# Side-chain changes in a minibinder for a HicB-like antitoxin

Target sequence: MPLKRSGEKKMKKLKYRIVIQWSDEDNCYLVGLPDFPGQKWRTHGSTYAESVKNAEEVLESLMELYQKLGESLPEPEINKKREILQK

Starting binder sequence: SKNKEYAKAKKKFIKGLAEGQGISENEAKLRFAKVSQAMAEGLAVARAMGSEEAIEAVQNKHSAALKELLIQAGASEEEQKKFIKDFVESFN

Structure prediction before any mutation:
């Protein structure tokens, strides 16, 4: 498993959405990656900055999972909206 | 704090699975992720069909697979029931 941040060597611009939403019940920010099917909330954080950092780590792990499973990565939602609107 | 409680339970489960099976935590995460991914894919199909029976069948199938992993992790019956309930709900 690569140890370094994948973004430091040849980070492509990733277009996946990161949702950060405050939860009064959990007293923290909940973090989702809505372009990836599955669980609504993937991680959490106590600040926006921590939430973004945690989101990036989970995203990296998810991409590695897809590779290990031999599955194609989900299409970013923005690409789908762009195709519709370009008509 | 339902989401924090579930996140904490997941960490305990992964650690227990790794210890109980003599595998790394990364391998344990992968085994859980395979069940989770299969659930996500099955639910996508069942929901597109609009069939509550199909949705329930998908949930039951992958809950059974998850139960096997929880047993391997040494989870008590009560921990199994609670985690499976939270797992299923996490896809809503």
């Amino acid at each position: 498993m690569p140890l370094k941040r994948s973004g430091e060597k040849k980070m492509k611009k990733l277009k996946y959405r990161i949702v950060i939403q405050w939860s009064d019940e959990d007293n923290c920010y909940l973090v989702g990656l809505p372009d990836f099917p599955g669980q609504k909330w993937r991680t959490h954080g106590s600040t926006y900055a921590e939430s973004v950092k945690n989101a990036e780590e989970v995203l990296e792990s998810l991409m590695e999972l897809y590779q290990k499973l031999g599955e194609s990565l989900p299409e970013p939602e923005i690409n789908k909206k762009r195709e519709i609107l370009q008509k | 704090s339902k989401n924090k409680e579930y996140a904490k339970a997941k960490k305990k489960f992964i650690k227990g699975l790794a210890e109980g099976q003599g595998i790394s935590e990364n391998e344990a995460k992968l085994r859980f992720a395979k069940v989770s991914q299969a659930m996500a894919e099955g639910l996508a199909v069942a929901r597109a069909m609009g069939s509550e029976e199909a949705i329930e069948a998908v949930q039951n199938k992958h809950s059974a697979a998850l139960k096997e992993l929880l047993i391997q992790a040494g989870a008590s019956e009560e921990e199994q029931k609670k985690f499976i309930k939270d797992f299923v709900e996490s896809f809503n």

The target is a HicB-like antitoxin domain-containing protein from Cyanophyceae, possibly just one domain of it, and the binder has 92 residues. The site includes an acidic loop at target E25 and D26, a loop from P37 to W41, and a helix carrying L65, Y66, K68 and L69.

Every structure here is predicted, and every binding outcome comes from scoring those models, not from measurement. Each variant is compared with the parent sequence, the best design up to that point. Changes are always in the binder, and target residues are marked as such.

## F32D

Q: What happens when F32, in binder helix 2, becomes aspartate?

A: Computed binding stays about level. F32 only grazes target Q39, and D32 has no lasting contact, which suggests that the position adds little to the interface. The parent sequence is kept.

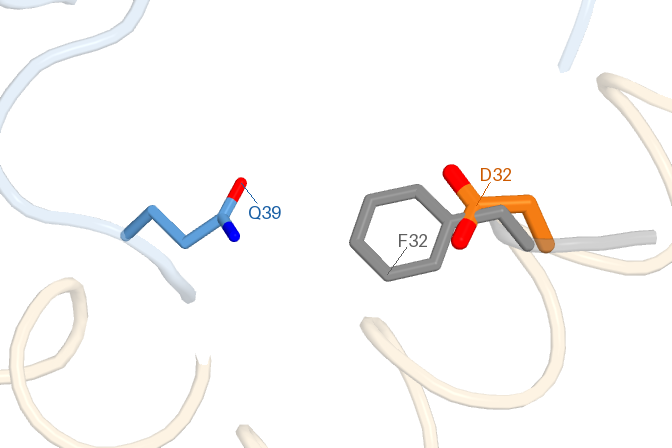
F32D beside target Q39, with the old side chain in gray, the new one in orange and target residues in blue. Here and below, any dashes link polar atoms that lie close in one sampled model; a bond that most other predictions lack is treated as absent in the text.

## K2T

Q: How does threonine compare with lysine at position 2, in the binder's opening loop?

A: K2T is far superior by the score. K2 hydrogen-bonds to target D26 through its backbone, whereas T2 uses its side chain and also rests against target E25. A short hydroxyl-bearing residue plausibly holds this acidic loop more precisely than a flexible lysine.

Elsewhere, binder K4 gains contact with target H44, and binder Q37 with target L65 and L69, while binder Y6 loses its hydrogen bond to target Q39. This variant becomes the parent sequence.

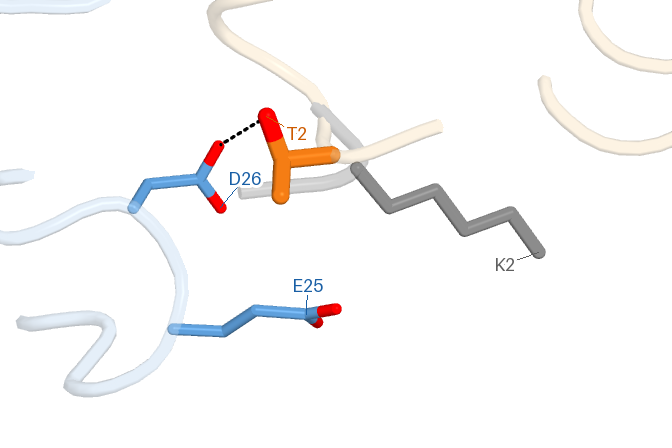
K2T with target E25 and D26.

## Q37W

Q: What does tryptophan do in place of Q37 in helix 2?

A: Computed binding goes down sharply. Q37 lies against target L65, Y66 and L69 and hydrogen-bonds to Y66. The variant cannot be placed reliably on the target, so the cause is an inference: a large, rigid ring may not fit where the slender amide does.

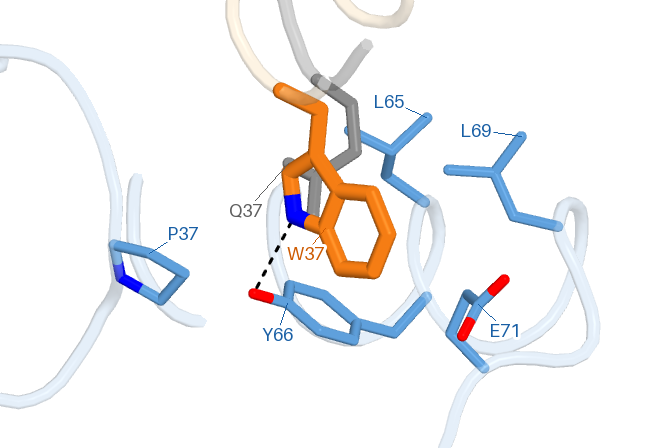
Q37W among target L65, Y66 and L69.

## L30I/F91I

Q: What if isoleucine replaces both L30 in helix 2 and F91 in helix 4?

A: The pair is far inferior by the score. In the parent sequence, binder L30 meets target K68, and F91 covers target G38 and Q39. No dependable complex emerges. Isoleucine branches close to the backbone and may fit either spot poorly.

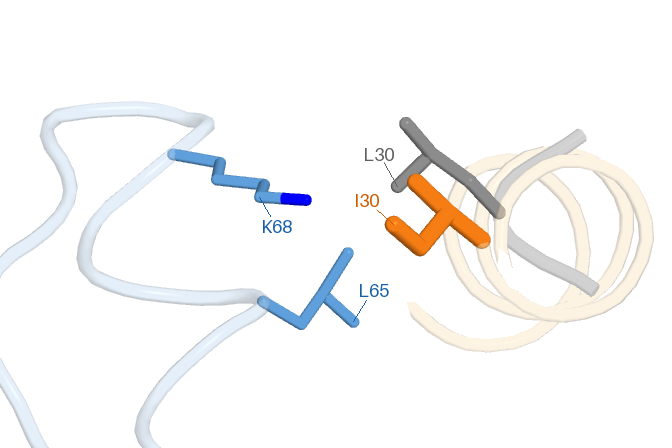
L30I near target L65 and K68.

## K4H/S90N

Q: How does the binder fare with K4H in helix 1 and S90N in helix 4?

A: Computed binding falls steeply. K4 contacts target D26 and H44, and S90 shares a backbone hydrogen bond with target K40. The variant's placement is uncertain, so its contacts cannot show which change matters.

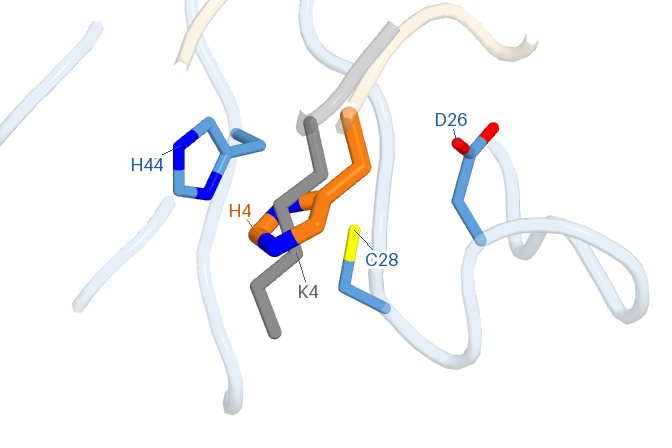
K4H with target D26, C28 and H44.

## S36Y

Q: What comes of exchanging S36 in helix 2 for tyrosine?

A: S36Y is much inferior by the score. Serine hydrogen-bonds to target Q39, while the tyrosine variant finds no convincing position. Its ring carries the hydroxyl much farther out and may crowd the target loop.

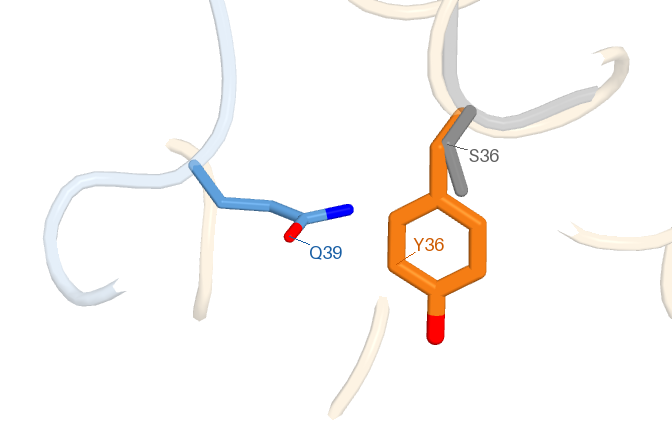
S36Y laid onto the parent pose, beside target Q39.

## K34W/E41Y

Q: What is the effect of two aromatic changes in helix 2, K34W and E41Y?

A: Computed binding goes down a long way. K34 leans on target L69, and E41 sits near the like charge of target E71. Removing that repulsion could help in principle, but the models settle on no clear arrangement, perhaps because one or both rings are too bulky.

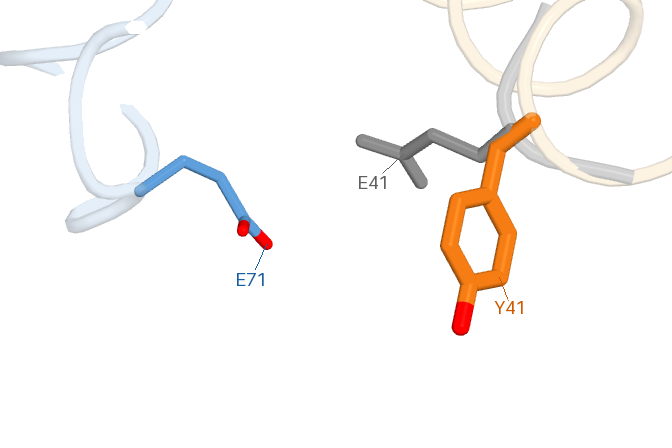
E41Y near target E71.

## A7G/F91R

Q: Where does A7G in helix 1, together with F91R, leave the design?

A: It is far inferior by the score. A7 only brushes target H44, while F91 lies over target G38 and Q39. The new contacts are uncertain. Glycine may loosen the helix, and charged arginine may be a poor substitute for a flat ring against the target's backbone.

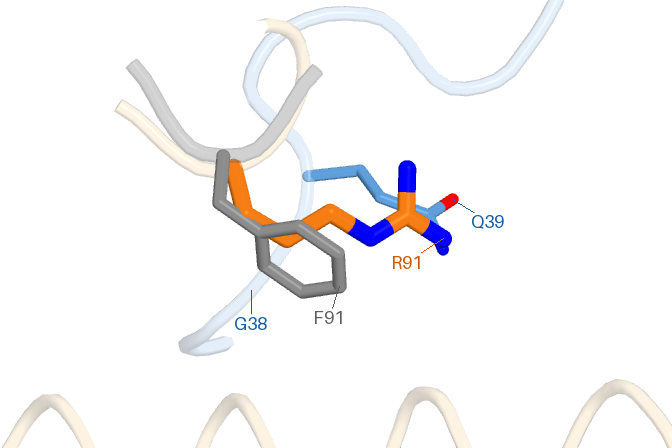
F91R laid onto the parent pose, with target G38 and Q39.

## K4M/F91I

Q: What happens when K4M accompanies F91I?

A: Computed binding drops heavily. M4 keeps the lysine's contacts with target D26 and H44. I91 still touches target G38 but no longer reaches Q39, and binder Q37 loses target L69. This points toward the missing phenylalanine ring, although neither change is tested alone.

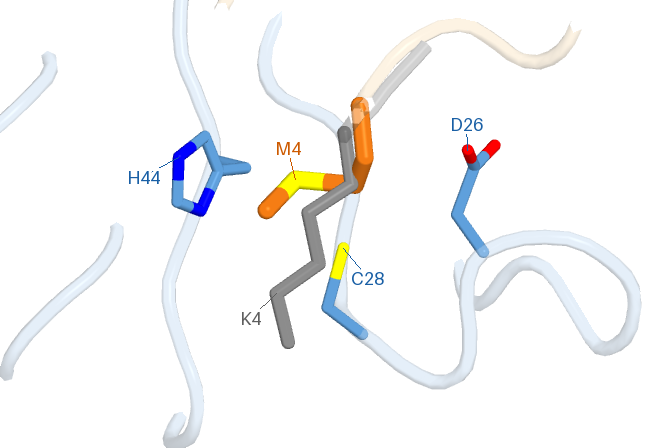
K4M with target D26, C28 and H44.

## A40V

Q: How does valine serve in place of A40 in helix 2?

A: By the score, A40V is far inferior. Alanine just skims target P37 and G38, and the valine variant has no trustworthy placement. There may be too little room for a branched side chain, and valine also suits helices less well.

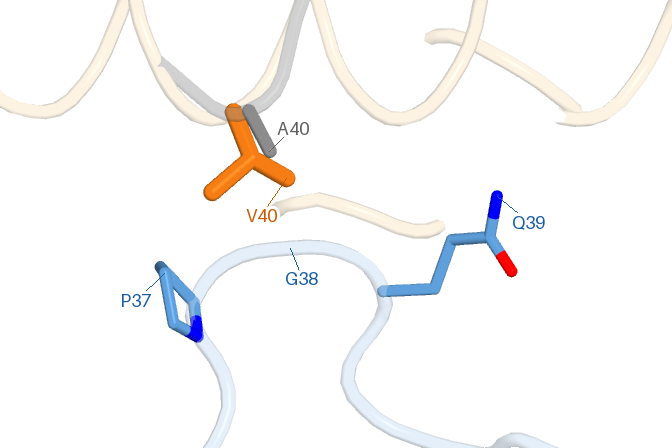
A40V laid onto the parent pose, near target P37, G38 and Q39.

## K10I/L30A

Q: What follows from K10I in helix 1 combined with L30A?

A: Computed binding goes down greatly. K10 has no persistent target partner, whereas binder L30 rests on target K68. Alanine may be too short for that contact, but the modelled complex is unreliable and K10I could also contribute.

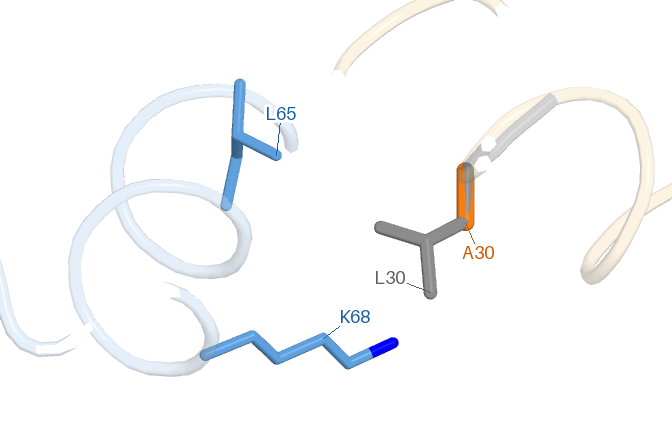
L30A laid onto the parent pose, near target L65 and K68.

## E41N/F91L

Q: How do a neutral amide at binder position 41 and leucine at 91 compare with the parent sequence?

A: E41N/F91L is inferior by the score, and by a wide margin. Asparagine removes the charge near target E71, while leucine replaces the ring on target G38 and Q39. Any electrostatic relief may be outweighed by poorer packing, though there is no firm structure to confirm it.

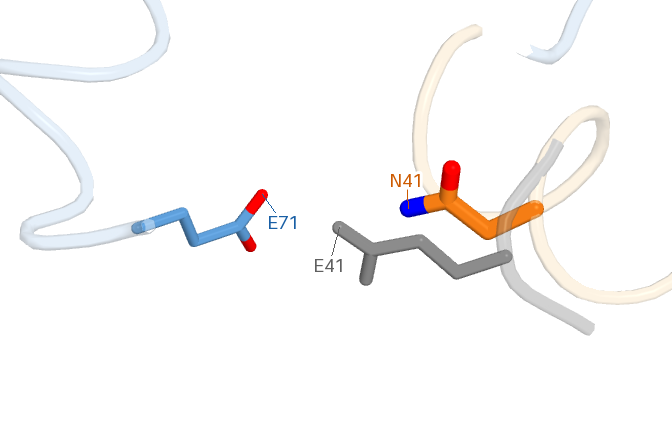
E41N laid onto the parent pose, beside target E71.

## N3Y/Q37M

Q: What do N3Y in helix 1 and Q37M in helix 2 do together?

A: Computed binding is about unchanged. Y3 gives up the asparagine's side-chain hydrogen bond to target D26, but adds packing on target W41, T43 and H44 and hydrogen bonds to the backbone of target R42 and T43. M37 keeps the glutamine's packing and reaches target E71, but loses the hydrogen bond to target Y66. Gains and losses may cancel, and neither change is carried forward.

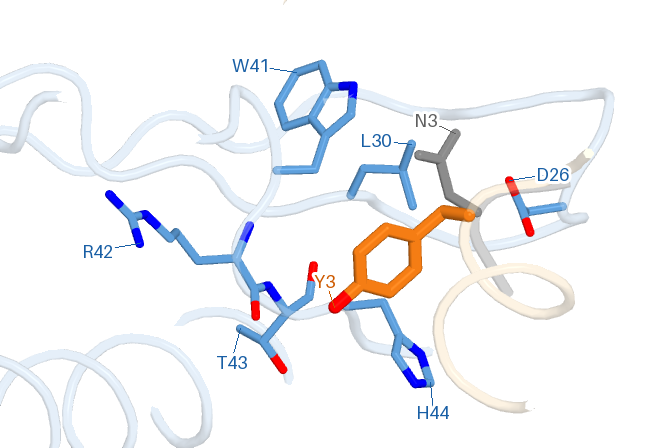
N3Y among target D26, L30, W41, R42, T43 and H44.

## L30F/F91L

Q: What if binder L30 and F91 trade side chains?

A: The swap is far inferior by the score. It alters the residues facing target K68 and target G38 and Q39, and yields no credible complex. Hydrophobic character alone seems insufficient at one or both positions.

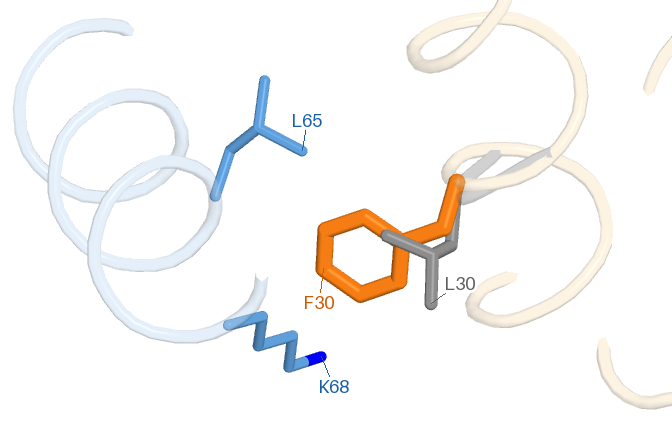
L30F laid onto the parent pose, near target L65 and K68.

## A33Q/Q37H

Q: How does the design respond to A33Q and Q37H in helix 2?

A: Computed binding goes far down. A33 touches target L65, and Q37 spans target L65, Y66 and L69. The variant's contacts cannot be read with confidence. A polar group at 33 or a stiff ring at 37 may suit this largely nonpolar surface poorly.

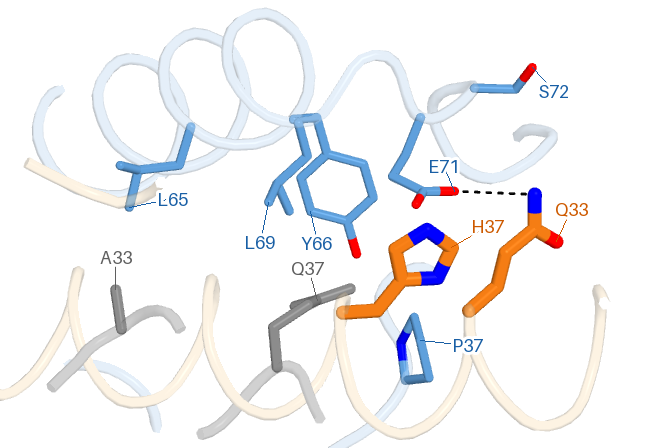
A33Q and Q37H near target P37, L65, Y66 and L69.

## A33M/S36E

Q: What about A33M paired with S36E, both in helix 2?

A: Computed binding goes up. Where A33 touches target L65, M33 reaches target S61 and L62, and its flexible nonpolar chain plausibly fills space along that helix. E36 lies against target Q39 in place of the serine's hydrogen bond.

Binder E27 gains a salt bridge with target K68, and binder K29 a hydrogen bond to target S61. Losses include the side-chain hydrogen bond from binder N3 to target D26 and the backbone one from binder S90 to target K40. Neither change can be credited alone, and both enter the parent sequence.

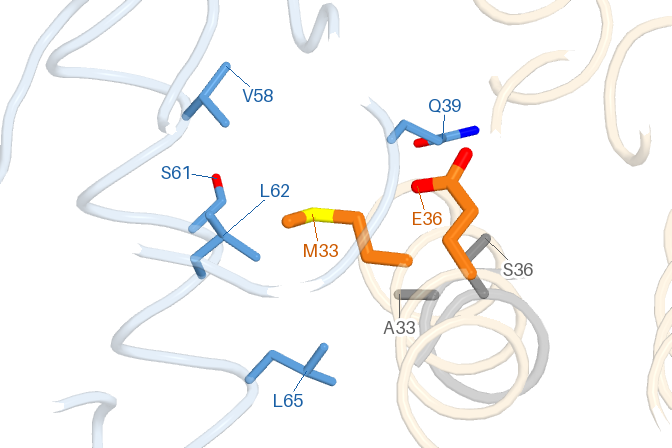
A33M and S36E with target Q39, S61, L62 and L65.

## K2T/A33M/S36E

The best design overall carries these three changes. It is far superior to the start by the score, and its interface is predicted with confidence.

Final binder sequence: STNKEYAKAKKKFIKGLAEGQGISENEAKLRFMKVEQAMAEGLAVARAMGSEEAIEAVQNKHSAALKELLIQAGASEEEQKKFIKDFVESFN

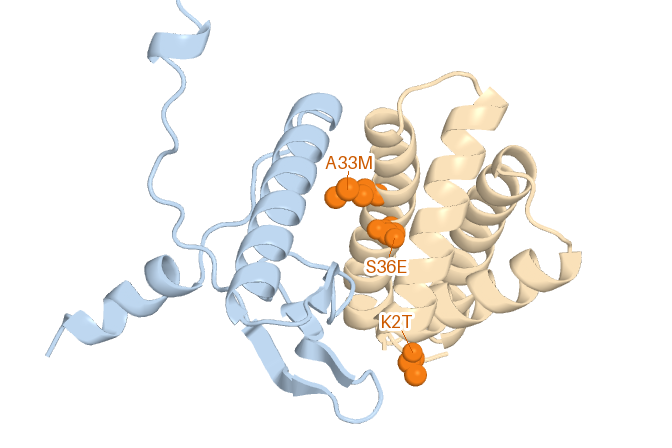
The final complex, with the target in pale blue, the binder in pale orange and the side chains changed by K2T/A33M/S36E as orange spheres.

## What this target wants from a binder

At the acidic loop, the predictions favor threonine at binder position 2, the only gain traced to a single change. Its hydroxyl joins the backbones of binder N3 and K4 in holding target D26.

Along the target helix, they favor leucine at binder position 30, methionine at 33 (tested together with glutamate at 36) and a slender, flexible chain at 37. Glutamine serves there, and methionine is tolerated alongside N3Y. At target G38 and Q39, they favor keeping binder S90 and the aromatic F91. Every variant replacing F91 scores far lower, though each also carries a second change.

The predictions argue most directly against large rings at binder positions 36 and 37, and against valine at 40, where a small side chain seems to fit best.